Tuning a nanobody against a DUF2623 family protein

Target, a DUF2623 family protein from Burkholderiaceae (possibly one domain of it): MTQRTNMATTLFEVGFQAGLDADEAPDAFDMSRYKQHYVLGFVVGRSIVESGQRASRMAGAAMAGELGARYSLPLDLLLVELEFSLEQKEKVRSSYEKITEGAKNG

Starting nanobody: QVQLQESGGGLVQAGGSLRLSCAASGNLLFVIGMGWYRQAPGKERELVAGITNDGSTKYADSVKGRFTISRDNAKNTVYLQMNSLKPEDTAVYYCAVYYRSDLTSPSRAIYWGQGTQVTVSS

This is the structural model for those sequences.
């Protein structure tokens, strides 16, 4: 478990490796215990996994927006962690807003 | 998932040469570059050399002029030609993929392999 400790030294890096390794994304309650930089790393890692599972950068962008919103991450942080095209950034934003609009009714 | 297969490490006398190879497979959709880091016992990880998908390269000052990073035309394999090796080059060398274009900053989103040992004896 500790082989990557010297390589992953920030909360973002630890979260990123966890996101790459996880089988699924935890619910927002479980993630609420973690610091923002860890959660951001986790979402970026999950976005990469989703892109591979769907063979689609757009699917990765959608995942980043969806999970980012569910975990209450600022949208601007989600837009800069991967090299998104303008179209993909818009997908992050629209997927994010879909969740935040849904939350206003709940 | 990215899979990285490193090869080419070993024991060599000072002044000798080695060539490291790293083949990447799996999900490369957001990968924008590949390269090599190294870590000697008791030391922090350091960048050795990196190359972006568009061909830009970066080297640590300690290896400039001695090491050359290159990329297969298929863009899934990178090589590190290490010449004029010195004992201080002894380390585990890790192939890495990068998801951000800034090769010189510690990328916050790096995935790296299990490493290959390079040992340079005097």

The target's site includes hydrophobic helix residues (Phe12, Phe16, Leu20, Ile48), several acids (Glu13, Glu81, Glu83) and loop residues around Met7 and Ala55. All mutations are in the nanobody, and each design is compared with the baseline, the best design so far. Structures and binding effects alike are model predictions, so experiments might tell a different story.

1. Q: Arg100 in CDR3 lies against target Glu81 and forms a salt bridge with it. What does Arg100Glu do?
A: It is predicted to impair binding severely. No reliable pose emerges, probably because the new negative charge is repelled by the target's acidic patch.

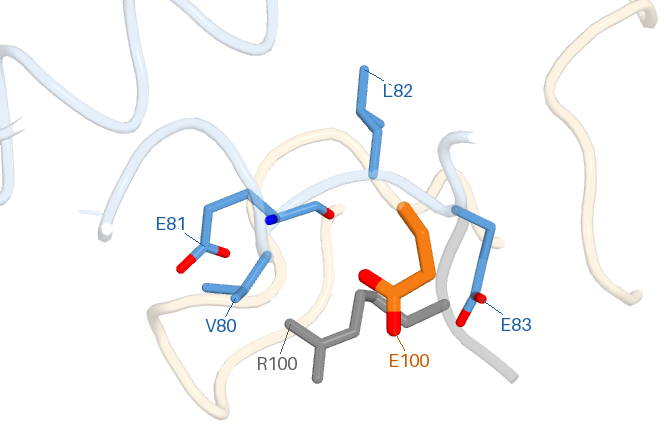
Arg100Glu overlaid on the baseline pose, with the old side chain gray, the new one orange and target residues, including Glu81 and Glu83, blue. The close-ups each come from a single predicted structure, whose polar contacts are dashed; the discussion ignores those that don't recur across predictions.

2. Q: Asn27 in CDR1 touches target Gly52 and hydrogen-bonds to Ser51 and the Ile48 backbone, while Arg100 pairs with target Glu81. How does Asn27Tyr/Arg100Gln fare?
A: It underperforms badly in silico and cannot be placed with confidence. Tyrosine may be too bulky for asparagine's bonding geometry, and glutamine lacks the positive charge; either could be responsible.

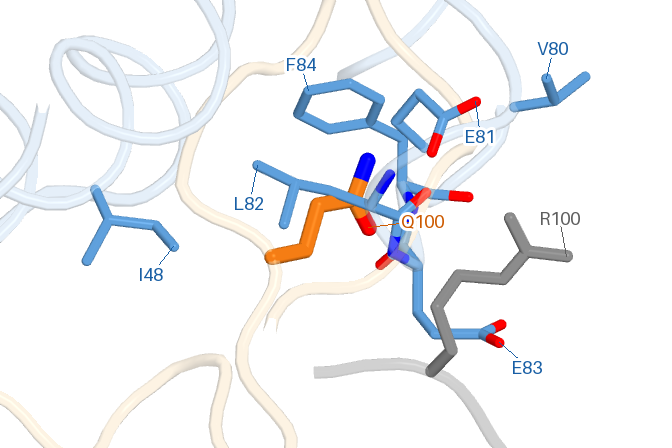
Arg100Gln on the baseline pose, near target Glu81, Leu82 and Glu83.

3. Q: Leu29 in CDR1 nestles against target Ser51, Ala55, Ser56 and Arg57, its backbone hydrogen-bonding to Arg57. What follows from Leu29Glu?
A: Affinity is expected to fall sharply, and the pose is uncertain. Despite the nearby arginine, this spot seems to favor nonpolar packing over an acid that is costly to strip of water.

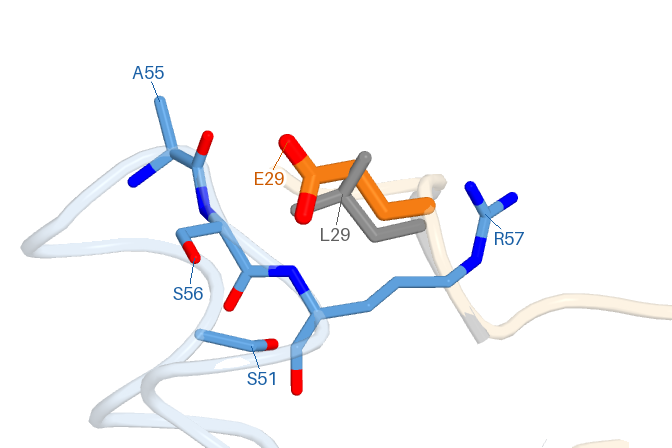
Leu29Glu on the baseline pose, beside target Ser51, Ala55, Ser56 and Arg57.

4. Q: Tyr99 in CDR3 rests on target Phe16, Ile48 and Leu82. What happens with Tyr99Val?
A: Predicted binding is greatly impaired, with no dependable pose. Valine is hydrophobic but probably too short to cover the patch that the ring spans.

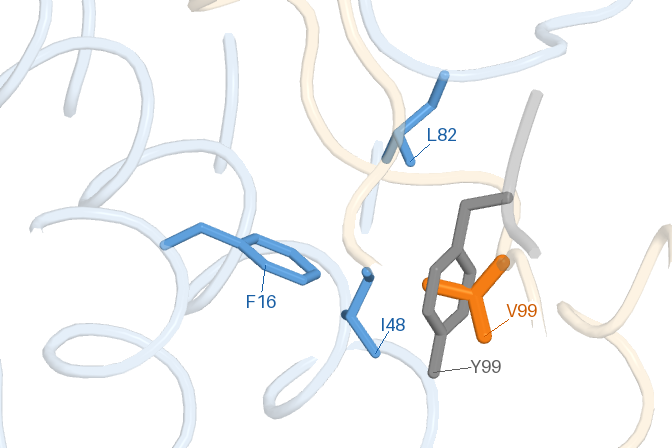
Tyr99Val on the baseline pose, with target Phe16, Ile48 and Leu82.

5. Q: Ser101 in CDR3 hydrogen-bonds to target Glu83 through its backbone and side chain. How does Ser101Phe compare?
A: It is expected to reduce affinity greatly. The complex is not confidently modelled, perhaps because a large ring replaces a small hydroxyl suited to bonding with a carboxylate.

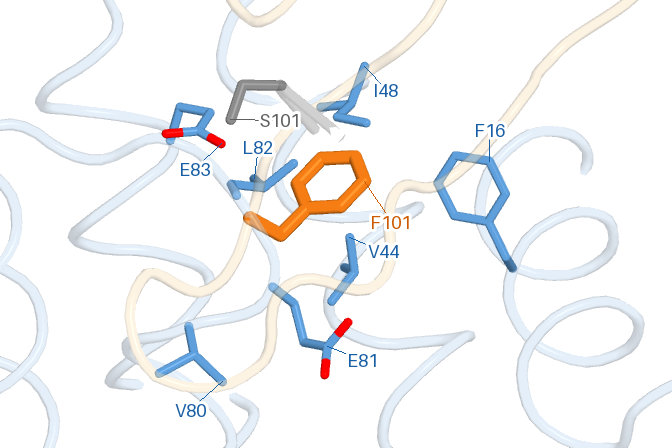
Ser101Phe on the baseline pose, near target Glu81, Leu82 and Glu83.

6. Q: Leu29 meets the target around Ala55, and Tyr99 covers target Phe16, Ile48 and Leu82. What does Leu29Tyr/Tyr99Ile do?
A: The pair strongly underperforms in silico, leaving no trustworthy pose. Isoleucine, like valine, may be a poor substitute for the ring, though crowding at position 29 could also contribute.

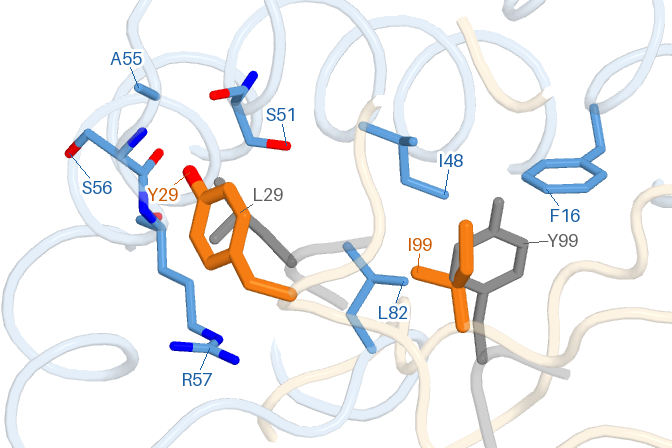
Leu29Tyr/Tyr99Ile on the baseline pose, with target Phe16, Ile48, Ala55 and Arg57.

7. Q: Ser101 bonds to target Glu83, whereas Ser107 in CDR3 only grazes target Glu13. What comes of Ser101Asp/Ser107Pro?
A: A large loss of affinity is predicted, and the binding geometry is unresolved. Aspartate may repel target Glu83, and proline may distort CDR3.

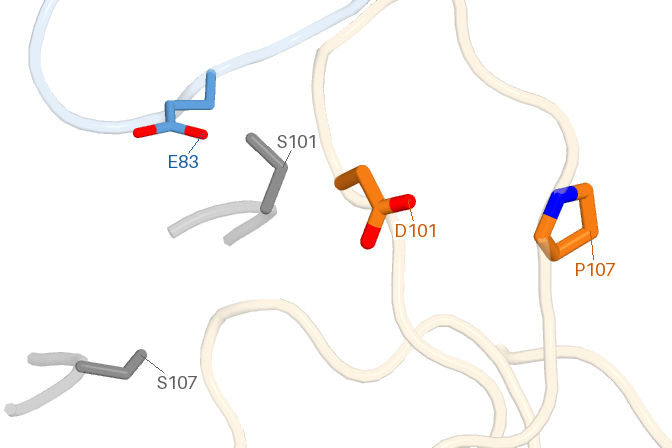
Ser101Asp/Ser107Pro, shown with target Glu83.

8. Q: In CDR3, Tyr98 has no lasting target contact and Ala109 touches target Phe16. How does Tyr98Phe/Ala109Thr fare?
A: It outperforms the starting nanobody in silico and becomes the baseline. Thr109 reaches target Phe12 as well as Phe16, and framework Trp112 gains packing against target Arg4, although Arg108 loses its salt bridge to target Glu81. Fuller coverage of the aromatic patch may explain the gain, but neither mutation is tested alone.

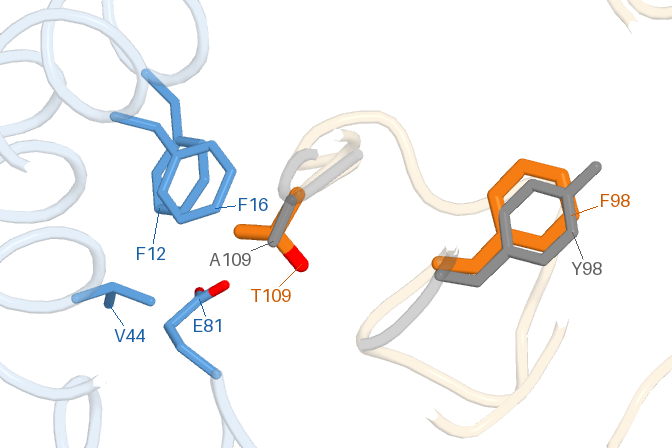
Tyr98Phe/Ala109Thr, with target Phe12, Phe16, Val44 and Glu81.

9. Q: Phe30 in CDR1 sits against target Ser51, Arg57, Leu82 and Phe84. What is the effect of Phe30Asp?
A: It is predicted to impair binding heavily. No convincing pose results, plausibly because a charge is poorly accommodated in this partly hydrophobic spot.

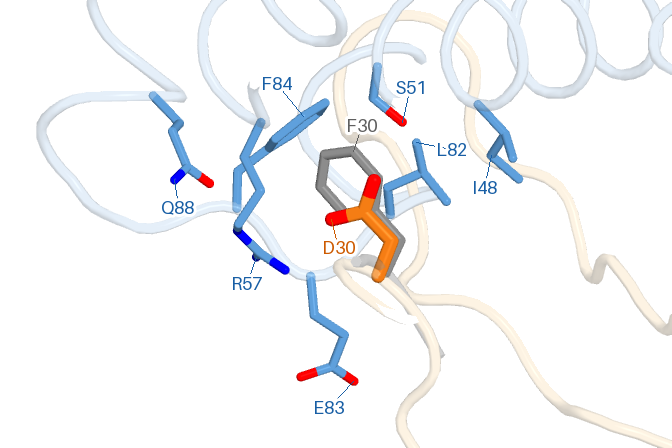
Phe30Asp on the baseline pose, among target Ser51, Arg57, Leu82 and Phe84.

10. Q: Phe30 has those same contacts, and Ile110 in CDR3 hydrogen-bonds through its backbone to target Gln17. What about Phe30Asp/Ile110Leu?
A: This design falls far below the baseline in silico, again without a reliable pose. Phe30Asp suffices for such a drop, so little can be inferred about Leu110.

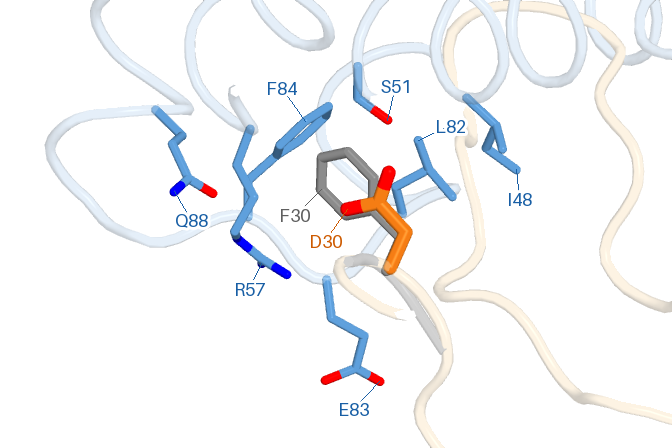
Phe30Asp on the baseline pose, near target Ile48, Leu82 and Phe84.

11. Q: Ile32 in CDR1 leans on target Glu83. What does Ile32Lys do?
A: It is expected to enhance affinity and is carried forward. Lys32 still lies against Glu83, and the salt bridge to target Glu81 passes from nanobody Arg100 to Arg108. Framework Tyr94 also gains contact with target Thr5. A positive charge probably suits this acidic area, although the lysine forms no salt bridge itself.

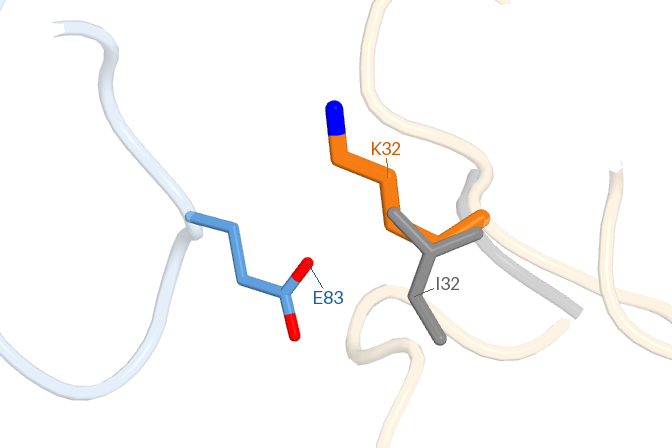
Ile32Lys beside target Glu83.

12. Q: Asn27 bonds to target Ile48 and Ser51, while Arg108 in CDR3 touches target Phe12 and Glu13 and pairs with Glu81. How does Asn27Arg/Arg108Trp compare?
A: Predicted affinity drops steeply, and no pose is well supported. Tryptophan cannot make the salt bridge, and arginine may be too long for position 27, but their effects cannot be separated.

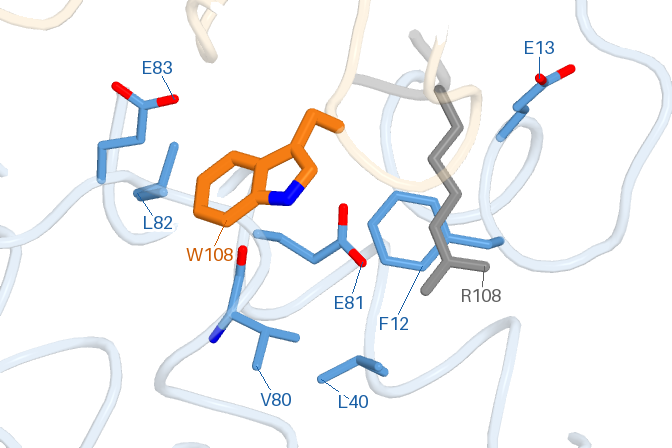
Arg108Trp on the baseline pose, with target Phe12, Glu13 and Glu81.

13. Q: Tyr111 in CDR3 contacts target Arg4 and Leu20. What follows from Tyr111Gln?
A: Predicted binding is essentially unchanged, and the baseline keeps tyrosine. Gln111 retains Leu20 but not Arg4, and nanobody Trp112 loses contact with target Gln17. The ring therefore appears dispensable.

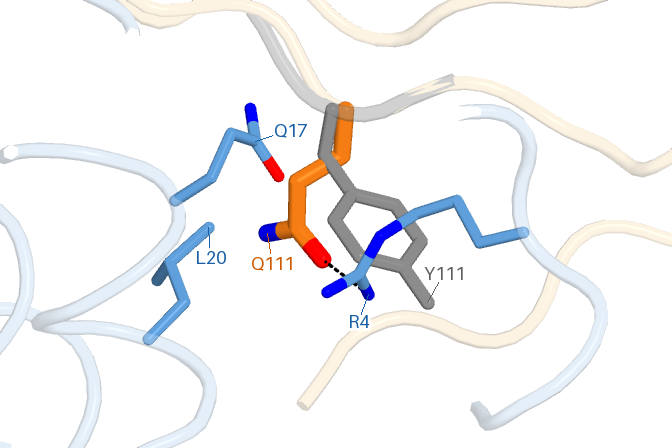
Tyr111Gln, with target Arg4, Gln17 and Leu20.

14. Q: Ser101 bonds to target Glu83, and Arg108 meets target Phe12, Glu13 and Glu81. What happens with Ser101Phe/Arg108Lys?
A: It underperforms by a wide margin in silico. Lys108 loses Glu13 but keeps Phe12 and the Glu81 salt bridge, whereas Phe101 makes no stable contact and CDR1 loosens. Ser101Phe is the likelier cause, given design 5.

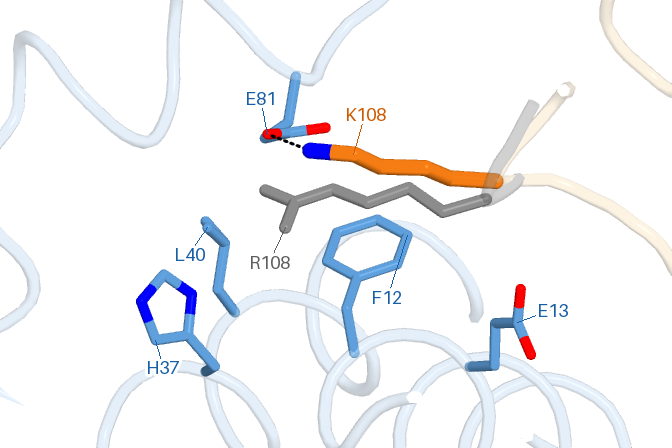
Arg108Lys near target Phe12, Glu13 and Glu81.

15. Q: Lys32 touches target Glu83, and Arg100 now hydrogen-bonds to the backbone of target Val80. What does Lys32His/Arg100Lys do?
A: It is expected to reduce affinity markedly. His32 has no steady contact, Lys100 rests on Glu83 without the Val80 bond, and nanobody Leu29 slips off target Ala55 and Ser56. Position 100 may need arginine's hydrogen-bonding reach, or the mostly neutral histidine may forfeit a useful charge.

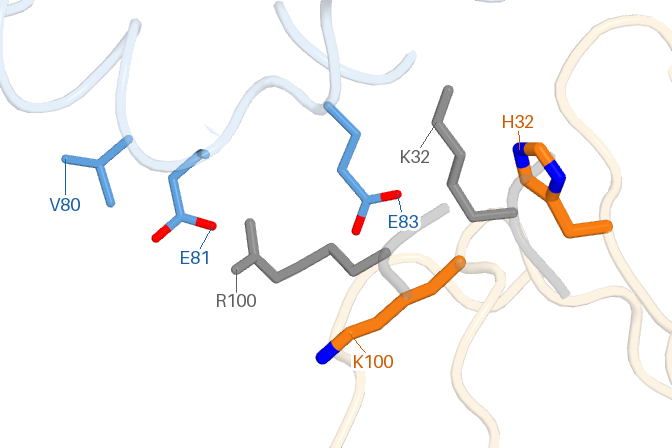
Lys32His/Arg100Lys, with target Val80, Glu81 and Glu83.

16. Q: Asn27 touches target Gly52 and bonds to Ser51 and the Ile48 backbone. How does Asn27Val fare?
A: Binding is predicted to suffer greatly. Val27 keeps only the Gly52 contact, and nanobody Arg100 replaces Lys32 against target Glu83. Valine is similar in size to asparagine, so the missing amide and its hydrogen bonds are the likely cause.

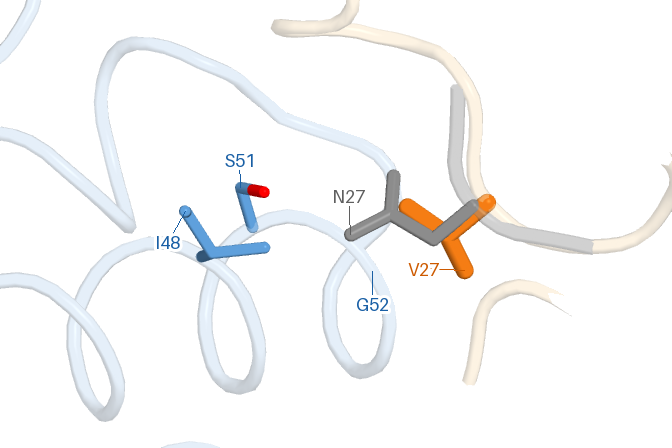
Asn27Val beside target Ile48, Ser51 and Gly52.

17. Q: Asn27 makes those same bonds, and Ser107 brushes target Glu13. What comes of Asn27Thr/Ser107His?
A: The design underperforms severely in silico. Thr27 touches only target Gly52, while His107 remains at the fringe of Glu13. The resemblance to valine suggests that threonine's hydroxyl cannot replace the amide, though histidine may contribute.

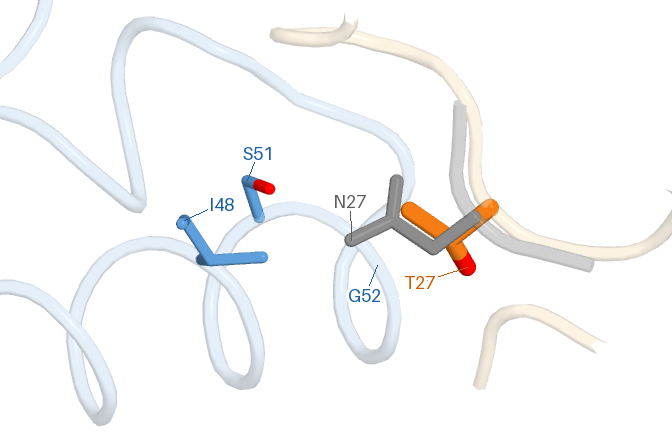
Asn27Thr, with target Ile48, Ser51 and Gly52.

18. Q: Phe30 contacts target Ser51, Arg57, Leu82 and Phe84, while Pro106 in CDR3 has no consistent partner. What does Phe30Gln/Pro106Thr do?
A: It is predicted to improve binding and becomes the baseline. Gln30 settles against target Ile48 and Ser51, and Thr106 skims target Glu13. Nanobody Arg100 replaces Lys32 against target Glu83, and nanobody Asp102 comes close to that like charge. Asn27 loses its bond to target Ser51. These contacts do not clearly explain the gain; neutral glutamine may fit where aspartate does not, or removing proline may relax CDR3.

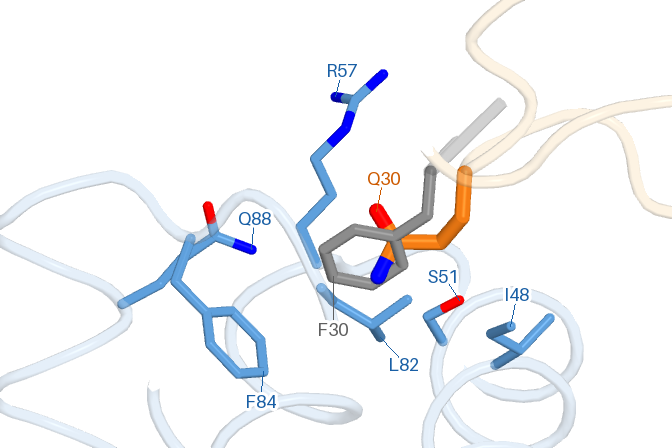
Phe30Gln among target Ile48, Ser51, Arg57, Leu82 and Phe84.

The best design overall carries Phe30Gln/Ile32Lys/Tyr98Phe/Pro106Thr/Ala109Thr. It far outperforms the starting nanobody in silico, and its interface is confidently predicted.

Final sequence: QVQLQESGGGLVQAGGSLRLSCAASGNLLQVKGMGWYRQAPGKERELVAGITNDGSTKYADSVKGRFTISRDNAKNTVYLQMNSLKPEDTAVYYCAVFYRSDLTSTSRTIYWGQGTQVTVSS

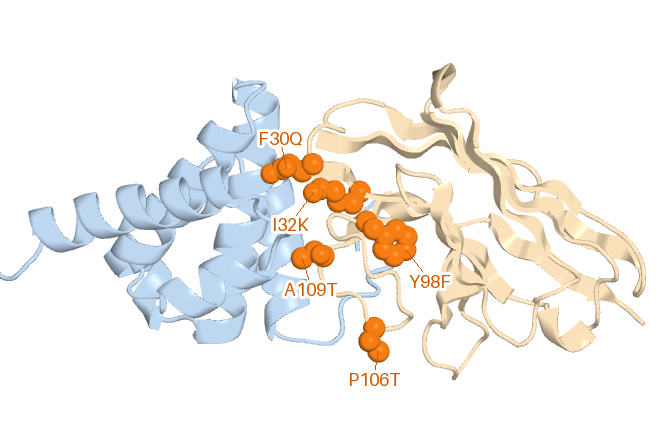
The whole final complex, with the target pale blue, the nanobody pale orange and the mutated side chains as orange spheres.

Against this target, the predictions favor a CDR1 with asparagine at 27, bonded to the target's Ile48 backbone, and leucine at 29, packed around target Ala55. In CDR3 they favor an aromatic ring at 99 over target Phe16 and Ile48, and a small hydrogen-bond donor at 101 for target Glu83. Positive side chains (Lys32, Arg100, Arg108) appear to suit the target's Glu81 and Glu83 region.

Threonine at 109 and glutamine at 30 are also favored, though only shown alongside their partner mutations, and position 111 tolerates losing its ring. Framework Arg45, Tyr94 and Trp112 hold the target's loop around Met7, but their importance is untested. The predictions argue against acids at 29, 30 and 100, valine at 27 or 99, and a bulky ring at 101.